Researcher: The target is a helix-turn-helix domain protein from Leuconostoc: MVTQLLAKLDEIIRFVHKSQLPEVMDKTELAQFLGVGINSVNNYIYSDGFPYIEQPNMKDGYPKKAVQEWIDKNTKFYGR

The starting antibody Fv, numbered sequentially along its heavy (HC) and light (LC) chains, is: VH: EVTLKESGPALVKPTQTLTLTCTFSGFSLDIPYISVGWIRQPPGKALEWLANINAKDTKFYNPSLKNRLTISKDTSKNQVVLTMTNMDPVDTATYYCARKESKKLDVWGQGTMVTVSS VL: DIQMTQSPSSLSASVGDRVTITCLASEDVLLDLAWYQQKPGKAPKLLIYAADFLESGVPSRFSGSGSGTDYTLTISSLQPEDFATYYCQQSLATPTTFGGGTKVEIK

Here is the predicted structure of the unmutated complex.
Amino acid sequence: MVTQLLAKLDEIIRFVHKSQLPEVMDKTELAQFLGVGINSVNNYIYSDGFPYIEQPNMKDGYPKKAVQEWIDKNTKFYGR
Amino acid sequence: EVTLKESGPALVKPTQTLTLTCTFSGFSLDIPYISVGWIRQPPGKALEWLANINAKDTKFYNPSLKNRLTISKDTSKNQVVLTMTNMDPVDTATYYCARKESKKLDVWGQGTMVTVSS
Amino acid sequence: DIQMTQSPSSLSASVGDRVTITCLASEDVLLDLAWYQQKPGKAPKLLIYAADFLESGVPSRFSGSGSGTDYTLTISSLQPEDFATYYCQQSLATPTTFGGGTKVEIK
Repeated sequence: MVTQLLAKLDEIIRFVHKSQLPEVMDKTELAQFLGVGINSVNNYIYSDGFPYIEQPNMKDGYPKKAVQEWIDKNTKFYGR
Repeated sequence: EVTLKESGPALVKPTQTLTLTCTFSGFSLDIPYISVGWIRQPPGKALEWLANINAKDTKFYNPSLKNRLTISKDTSKNQVVLTMTNMDPVDTATYYCARKESKKLDVWGQGTMVTVSS
Repeated sequence: DIQMTQSPSSLSASVGDRVTITCLASEDVLLDLAWYQQKPGKAPKLLIYAADFLESGVPSRFSGSGSGTDYTLTISSLQPEDFATYYCQQSLATPTTFGGGTKVEIK
């Protein structure tokens, strides 16, 4: 009972935090979105085909939808 | 094998417009996360980024030169073209084109030297 | 614009020496830092990206380190083919910018 409620509350809290990220994330926000540290986020950014946008006189941006699509496209399954 | 090659005039007079062509092979400029860019290097000086163009025809220019630069592509010929107006002797440099992938300038052309003098 | 300052501007070294080159950014570049080697009359060649990732085909004597605004390229045992000019580049923000270069010369 209480354990199930706490697990559900934790799930809701994580969903709210992810939904607060902007549609175009900076590198720090991308790391938060992926749940990794700033050093580890480079393993994603510098992977073949990782999405980003250049912005005039601004830091590179990472569109949330495009990043999710890249994750989906590069999801592999253990199997035969 | 990925290669890029710059072509254009070796000598340009002040006020004239420079047109450089980058012809590439071994990759296609039809993937959104690949772009081709131009970088120049005055003799004995540091590298300076000029412009990029990607598969969706999105164009980026160095703000210090923005009003002088135009970049375009012809994907059927595997070419990217840079135009730079109102040339001046300070624009004397080697001009490189390079491929950008995963935020890296991983393959460069050999460069073409452009001298601007009377 | 993010300005990149390299030091030293030049150095003299002997084959076998350990060489260290530094790159200082005017603001945090979040490990979006690359190193290039350029030999006279040649195009730059990518050595290191993402601060410490070694590009394919680059000898393991090259390494990168640092974070924030301070980054370092190290050549652990200098070889005859390593006499060249080295440039850092930040790729965090447009315009991408390069350091002024460090020329490594034979002593």

Modeller: Every structure and effect on binding here comes from computation, not experiment.

Researcher: HC Lys103 rests against target Tyr46 and Tyr52, forms a salt bridge with Asp60 and hydrogen-bonds to Tyr62. How would binding shift with HC K103L?

Modeller: It is predicted to weaken. No reliable pose emerges, but leucine can supply neither the charge nor the side-chain hydrogen bond, which probably explains the loss.

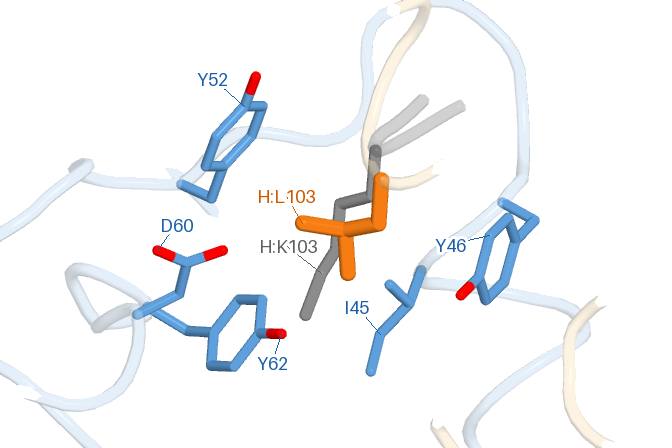
HC K103L, with the old side chain gray, the new one orange, and target Tyr46, Tyr52, Asp60 and Tyr62 blue. Dashes in these pictures mark polar contacts in a single prediction; the text goes by what most predictions agree on, which may be fewer bonds.

Researcher: Does HC K103I, replacing that same lysine, disrupt association?

Modeller: Yes, the predicted disruption is severe, and the binder's placement is uncertain. Isoleucine also lacks the charge, and its branch near the backbone may fit less well than leucine's shape.

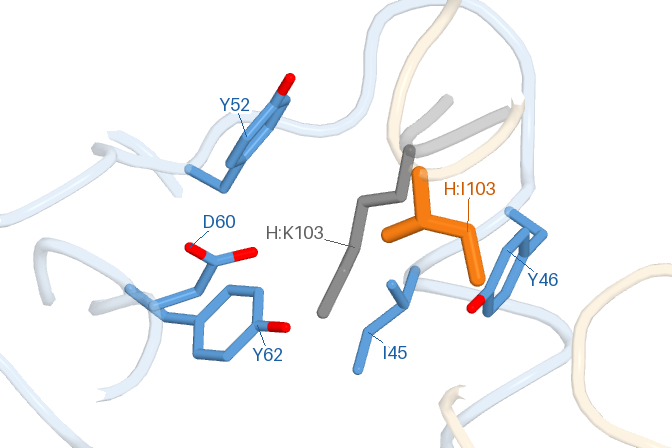
HC K103I laid onto the earlier design's pose, beside target Tyr46, Tyr52, Asp60 and Tyr62.

Researcher: HC Ser102 lies against target Tyr46. Should the HC S102N candidate bind worse than the best design so far?

Modeller: No, it is expected to bind about the same, so the starting design stays. A backbone hydrogen bond to target Tyr52 replaces the Tyr46 contact, apparently an even trade.

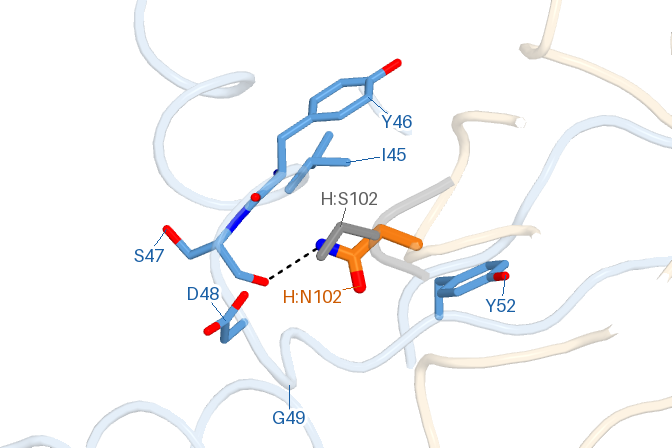
HC S102N with target Tyr46, Asp48 and Tyr52.

Researcher: HC Lys104 has no steady partner, LC Phe53 lies against target Asn42 and Asn43, and LC Ser91 grazes target Tyr46 and Asp60. How would binding shift with HC K104R, LC F53R and LC S91T together?

Modeller: It is predicted to strengthen, making this the best design so far. HC Arg104 meets target Tyr46, while LC Thr91 keeps only glancing contacts. LC Arg53 hydrogen-bonds to target Asn43 and to both the side chain and backbone of Asn39. Arginine's hydrogen-bond donors plausibly suit these asparagines better than a phenyl ring, but this candidate cannot separate the three changes.

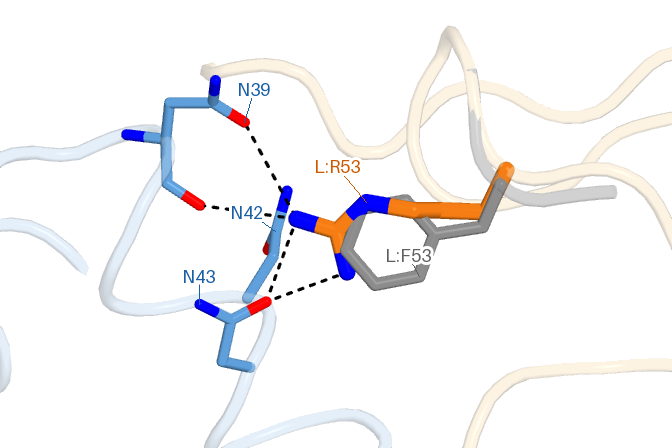
LC F53R with target Asn39, Asn42 and Asn43.

Researcher: LC Thr91 only brushes target Tyr46 and Asp60. Does reverting it with LC T91S disrupt association?

Modeller: No, modelled association is essentially unaffected, and threonine stays. Serine makes the same faint contacts, while HC Ser102 trades a backbone hydrogen bond to target Tyr52 for contact with Tyr46. Threonine's extra methyl seems to matter little.

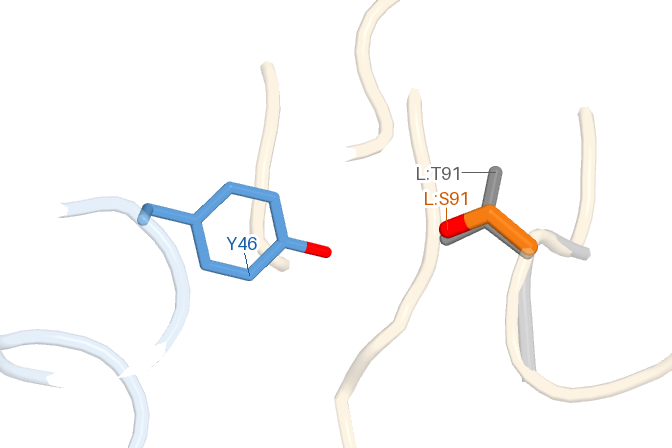
LC T91S beside target Tyr46.

Researcher: LC Leu30 touches target Lys27 and Ile38, with a backbone hydrogen bond to Lys27. LC Asp32 salt-bridges that lysine and hydrogen-bonds to target Tyr46. LC Leu92 touches target Lys59 and pairs backbones with Asp60. Should a candidate with LC L30N, D32G and L92I bind worse?

Modeller: Yes, it is predicted to bind worse, so it is dropped. LC Asn30 adds a hydrogen bond to target Thr28. LC Ile92 keeps the backbone pairing but loses target Lys59, which now engages LC Glu27 and Asp28. LC Gly32 loses both polar bonds, a plausible cause, though no change is isolated.

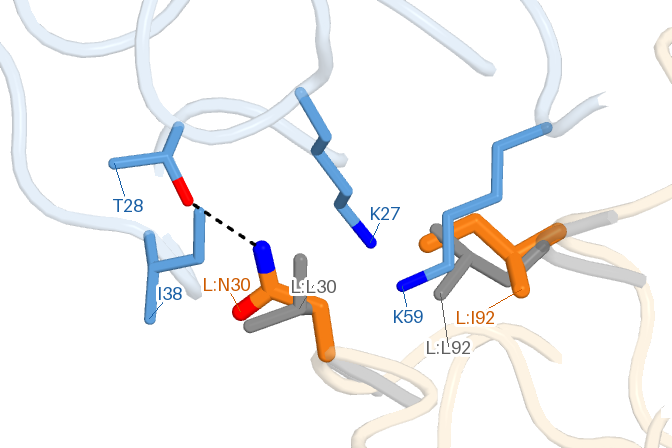
LC L30N and L92I with target Lys27, Thr28, Ile38 and Lys59.

Researcher: HC Arg104 leans on target Tyr46. How would binding shift with HC R104K?

Modeller: The prediction hardly shifts, and arginine stays. Lysine reaches the same tyrosine here. Since this reversion and LC T91S each cost little, LC F53R is the likeliest source of the combined gain.

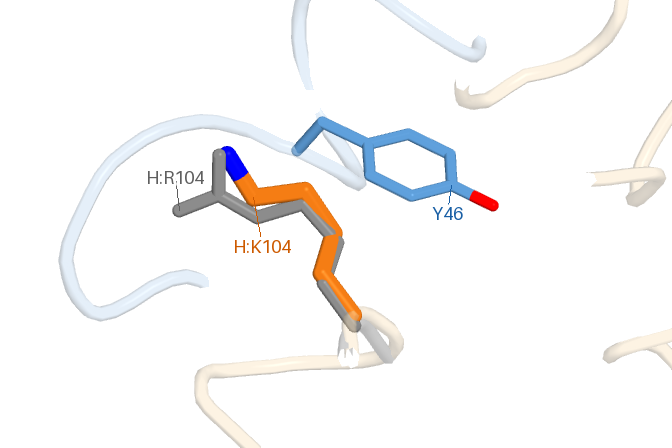
HC R104K beside target Tyr46.

Researcher: LC Leu31 sits against target Ile38 and Asn39. Does LC L31F disrupt association?

Modeller: Yes, predicted association suffers, so leucine stays. Phenylalanine keeps both contacts and adds a backbone hydrogen bond to target Asn42, so the contacts don't explain the decline.

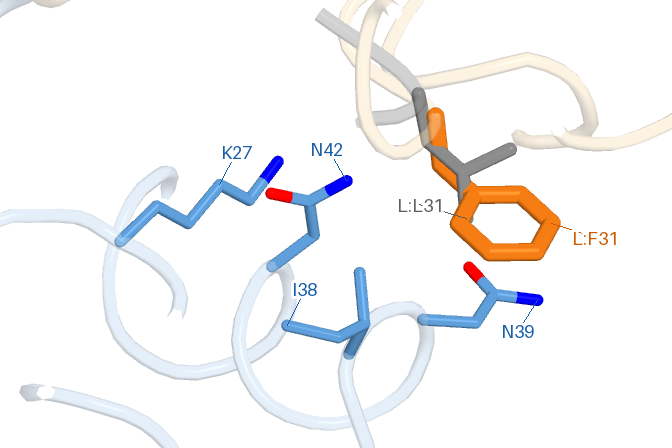
LC L31F with target Ile38, Asn39 and Asn42.

Researcher: HC Lys103 still touches target Tyr46 and Tyr52 and bonds to Asp60 and Tyr62. Should HC K103M bind worse than the best design so far?

Modeller: Yes, weaker binding is expected. Methionine still lies against target Tyr46 and Tyr52 but loses the salt bridge and hydrogen bond. Matching lysine's long, flexible shape seems insufficient without its charged tip.

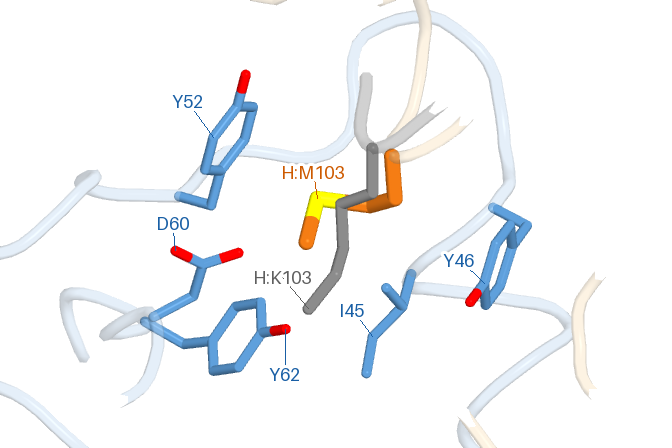
HC K103M with target Tyr46, Tyr52, Asp60 and Tyr62.

Researcher: How would binding shift if HC K103I replaced that lysine in the best design so far?

Modeller: It is predicted to weaken sharply, as in the starting design, with no dependable pose. The changes carried forward apparently cannot compensate for losing the lysine.

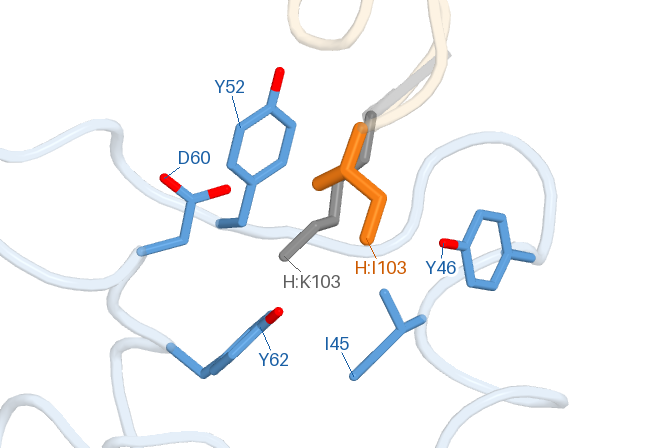
HC K103I among target Tyr46, Tyr52, Asp60 and Tyr62.

Researcher: HC Tyr33 covers target Gly49. Does HC Y33Q disrupt association?

Modeller: No, computed association is about the same, and tyrosine stays. Glutamine only skims the target loop from Gly49 to Tyr52, and several CDR-H3 contacts rearrange. The aromatic ring seems dispensable.

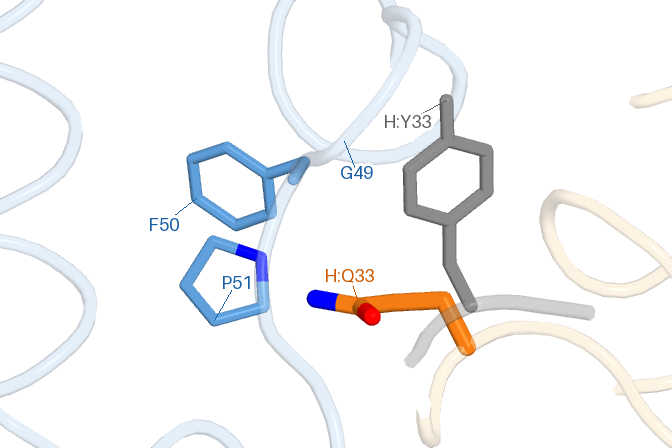
HC Y33Q with target Gly49, Phe50 and Pro51.

Researcher: HC Asn52 hydrogen-bonds to target Glu54. Should the HC N52T candidate bind worse?

Modeller: No, similar binding is predicted, and asparagine stays. Threonine makes no lasting target contact. Perhaps the lost bond matters little because target Glu54 also pairs with HC Lys100.

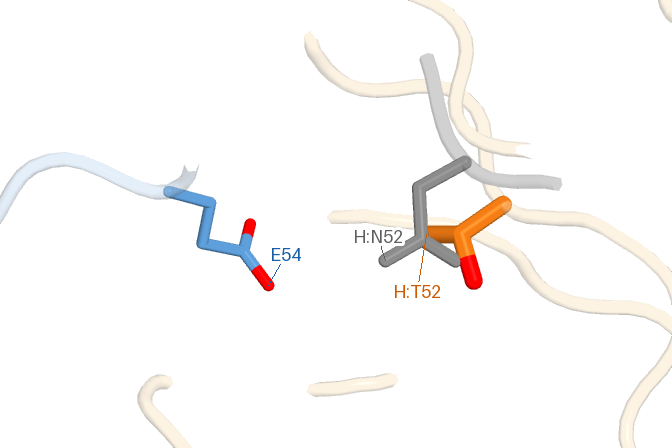
HC N52T beside target Glu54.

Researcher: HC Glu101 sits near target Asp48, which is also negative. How would binding shift with HC E101R?

Modeller: It is predicted to strengthen, and this becomes the best design so far. Arginine forms a salt bridge with target Asp48. Turning repulsion into attraction probably outweighs the losses nearby, where HC Lys103 releases target Tyr62 and HC Arg104 leaves target Tyr46.

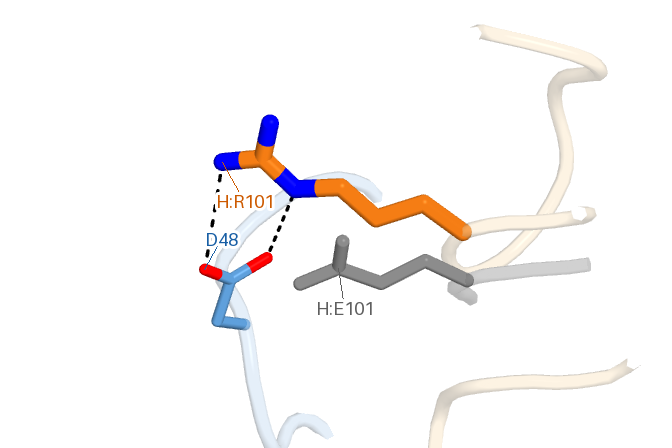
HC E101R beside target Asp48.

Researcher: HC Phe60 lies along target Glu54, Gln55 and Pro56. Does HC F60L disrupt association?

Modeller: No, modelled association improves, so the change is carried forward. Leucine touches the same residues, while HC Pro63 now meets target Asn57, LC Thr94 meets target Gln55, and HC Lys103 regains target Tyr62. The smaller side chain may let this target loop settle closer.

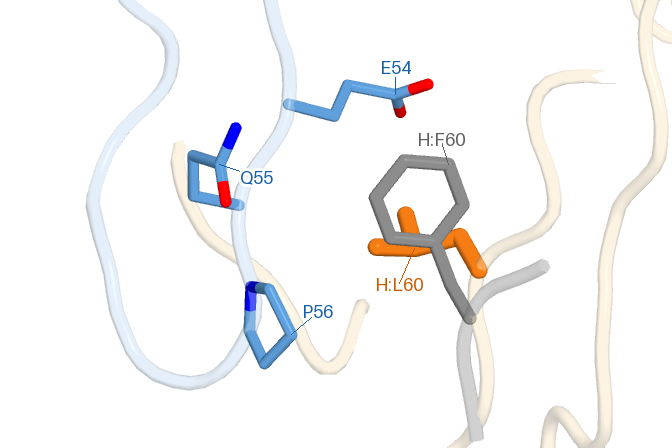
HC F60L with target Glu54, Gln55 and Pro56.

Researcher: LC Asp32 pairs with target Lys27 and hydrogen-bonds to Tyr46. Should LC D32W bind worse than the best design so far?

Modeller: Yes, it is predicted to bind far worse, and its pose is too uncertain to read. Tryptophan removes the charge and probably crowds the site. The earlier candidate with glycine here also declined, consistent with a need for aspartate's polar bonds.

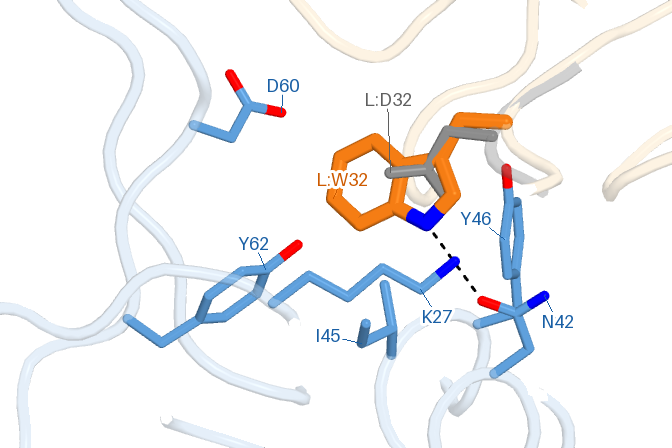
LC D32W with target Lys27, Asn42, Tyr46 and Asp60.

Researcher: LC Leu92 contacts target Lys59 and the backbone of Asp60. How would binding shift with LC L92N?

Modeller: Little shift is expected, and leucine stays. Target Lys59 loses this contact and its salt bridge with LC Glu27, but the backbone hydrogen bond survives. That bond needs no particular side chain, which may explain the tolerance.

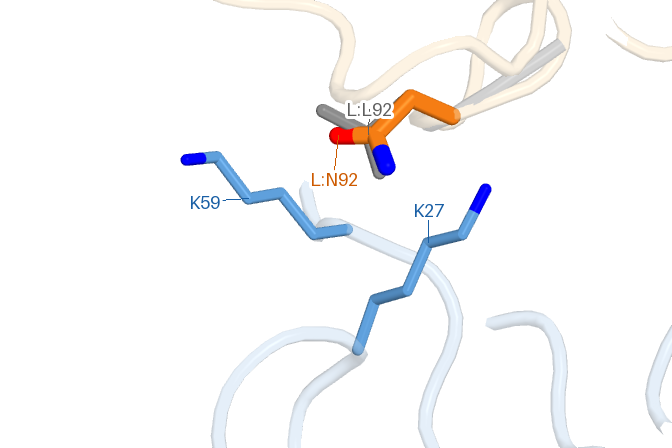
LC L92N with target Lys27 and Lys59.

Researcher: HC Tyr33 touches target Asp48 and Gly49, HC Arg101 pairs with that aspartate, and HC Lys103 engages target Tyr46, Asp60 and Tyr62. Do HC Y33N, R101N and K103V together disrupt association?

Modeller: Yes, the predicted loss is large. HC Asn33 gains a hydrogen bond to the backbone of target Phe50, and HC Val103 touches target Tyr46 and Tyr52, but HC Asn101 has no steady partner. Losing both salt bridges is the likely cause, though each change's share is unknown.

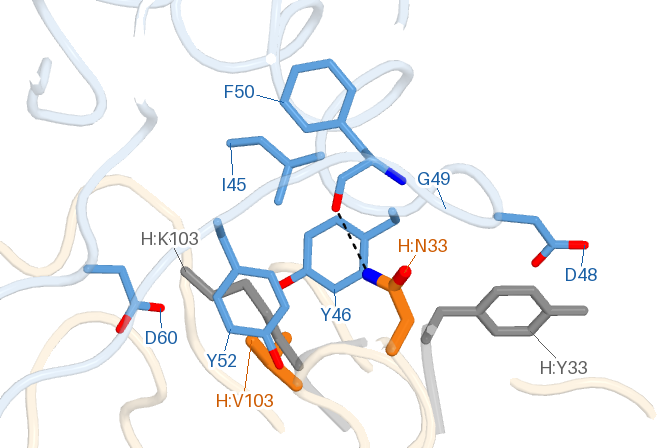
HC K103V and Y33N with target Tyr46, Gly49, Phe50, Tyr52 and Asp60.

Researcher: Which design comes out best overall?

Modeller: The one carrying HC F60L, E101R and K104R with LC F53R and S91T, predicted to bind far better than the start: VH: EVTLKESGPALVKPTQTLTLTCTFSGFSLDIPYISVGWIRQPPGKALEWLANINAKDTKLYNPSLKNRLTISKDTSKNQVVLTMTNMDPVDTATYYCARKRSKRLDVWGQGTMVTVSS VL: DIQMTQSPSSLSASVGDRVTITCLASEDVLLDLAWYQQKPGKAPKLLIYAADRLESGVPSRFSGSGSGTDYTLTISSLQPEDFATYYCQQTLATPTTFGGGTKVEIK

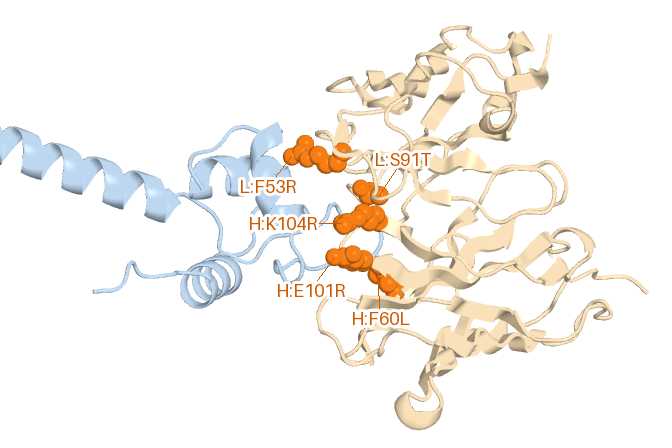
The final complex, with the target pale blue, the binder pale orange and side chains that differ from the start as orange spheres.

Researcher: What does this target want from a binder?

Modeller: The predictions favor matched charges: lysine at HC 103 for target Asp60, arginine at HC 101 for target Asp48, and aspartate at LC 32 for target Lys27 and Tyr46. They prefer leucine to phenylalanine at HC 60 and LC 31, and probably a hydrogen-bond donor such as arginine at LC 53, facing target Asn39 and Asn43.

The confidently modelled final interface also uses HC Lys100 against target Glu54, and backbone bonds from LC Leu92 and Thr94 to the target loop spanning Asn57 to Asp60. HC 33, 52, 102 and 104 and LC 91 and 92 each tolerate the single change tried.

The predictions argue against hydrophobic replacements at HC 103, especially isoleucine, an acidic residue at HC 101, and a bulky ring at LC 32.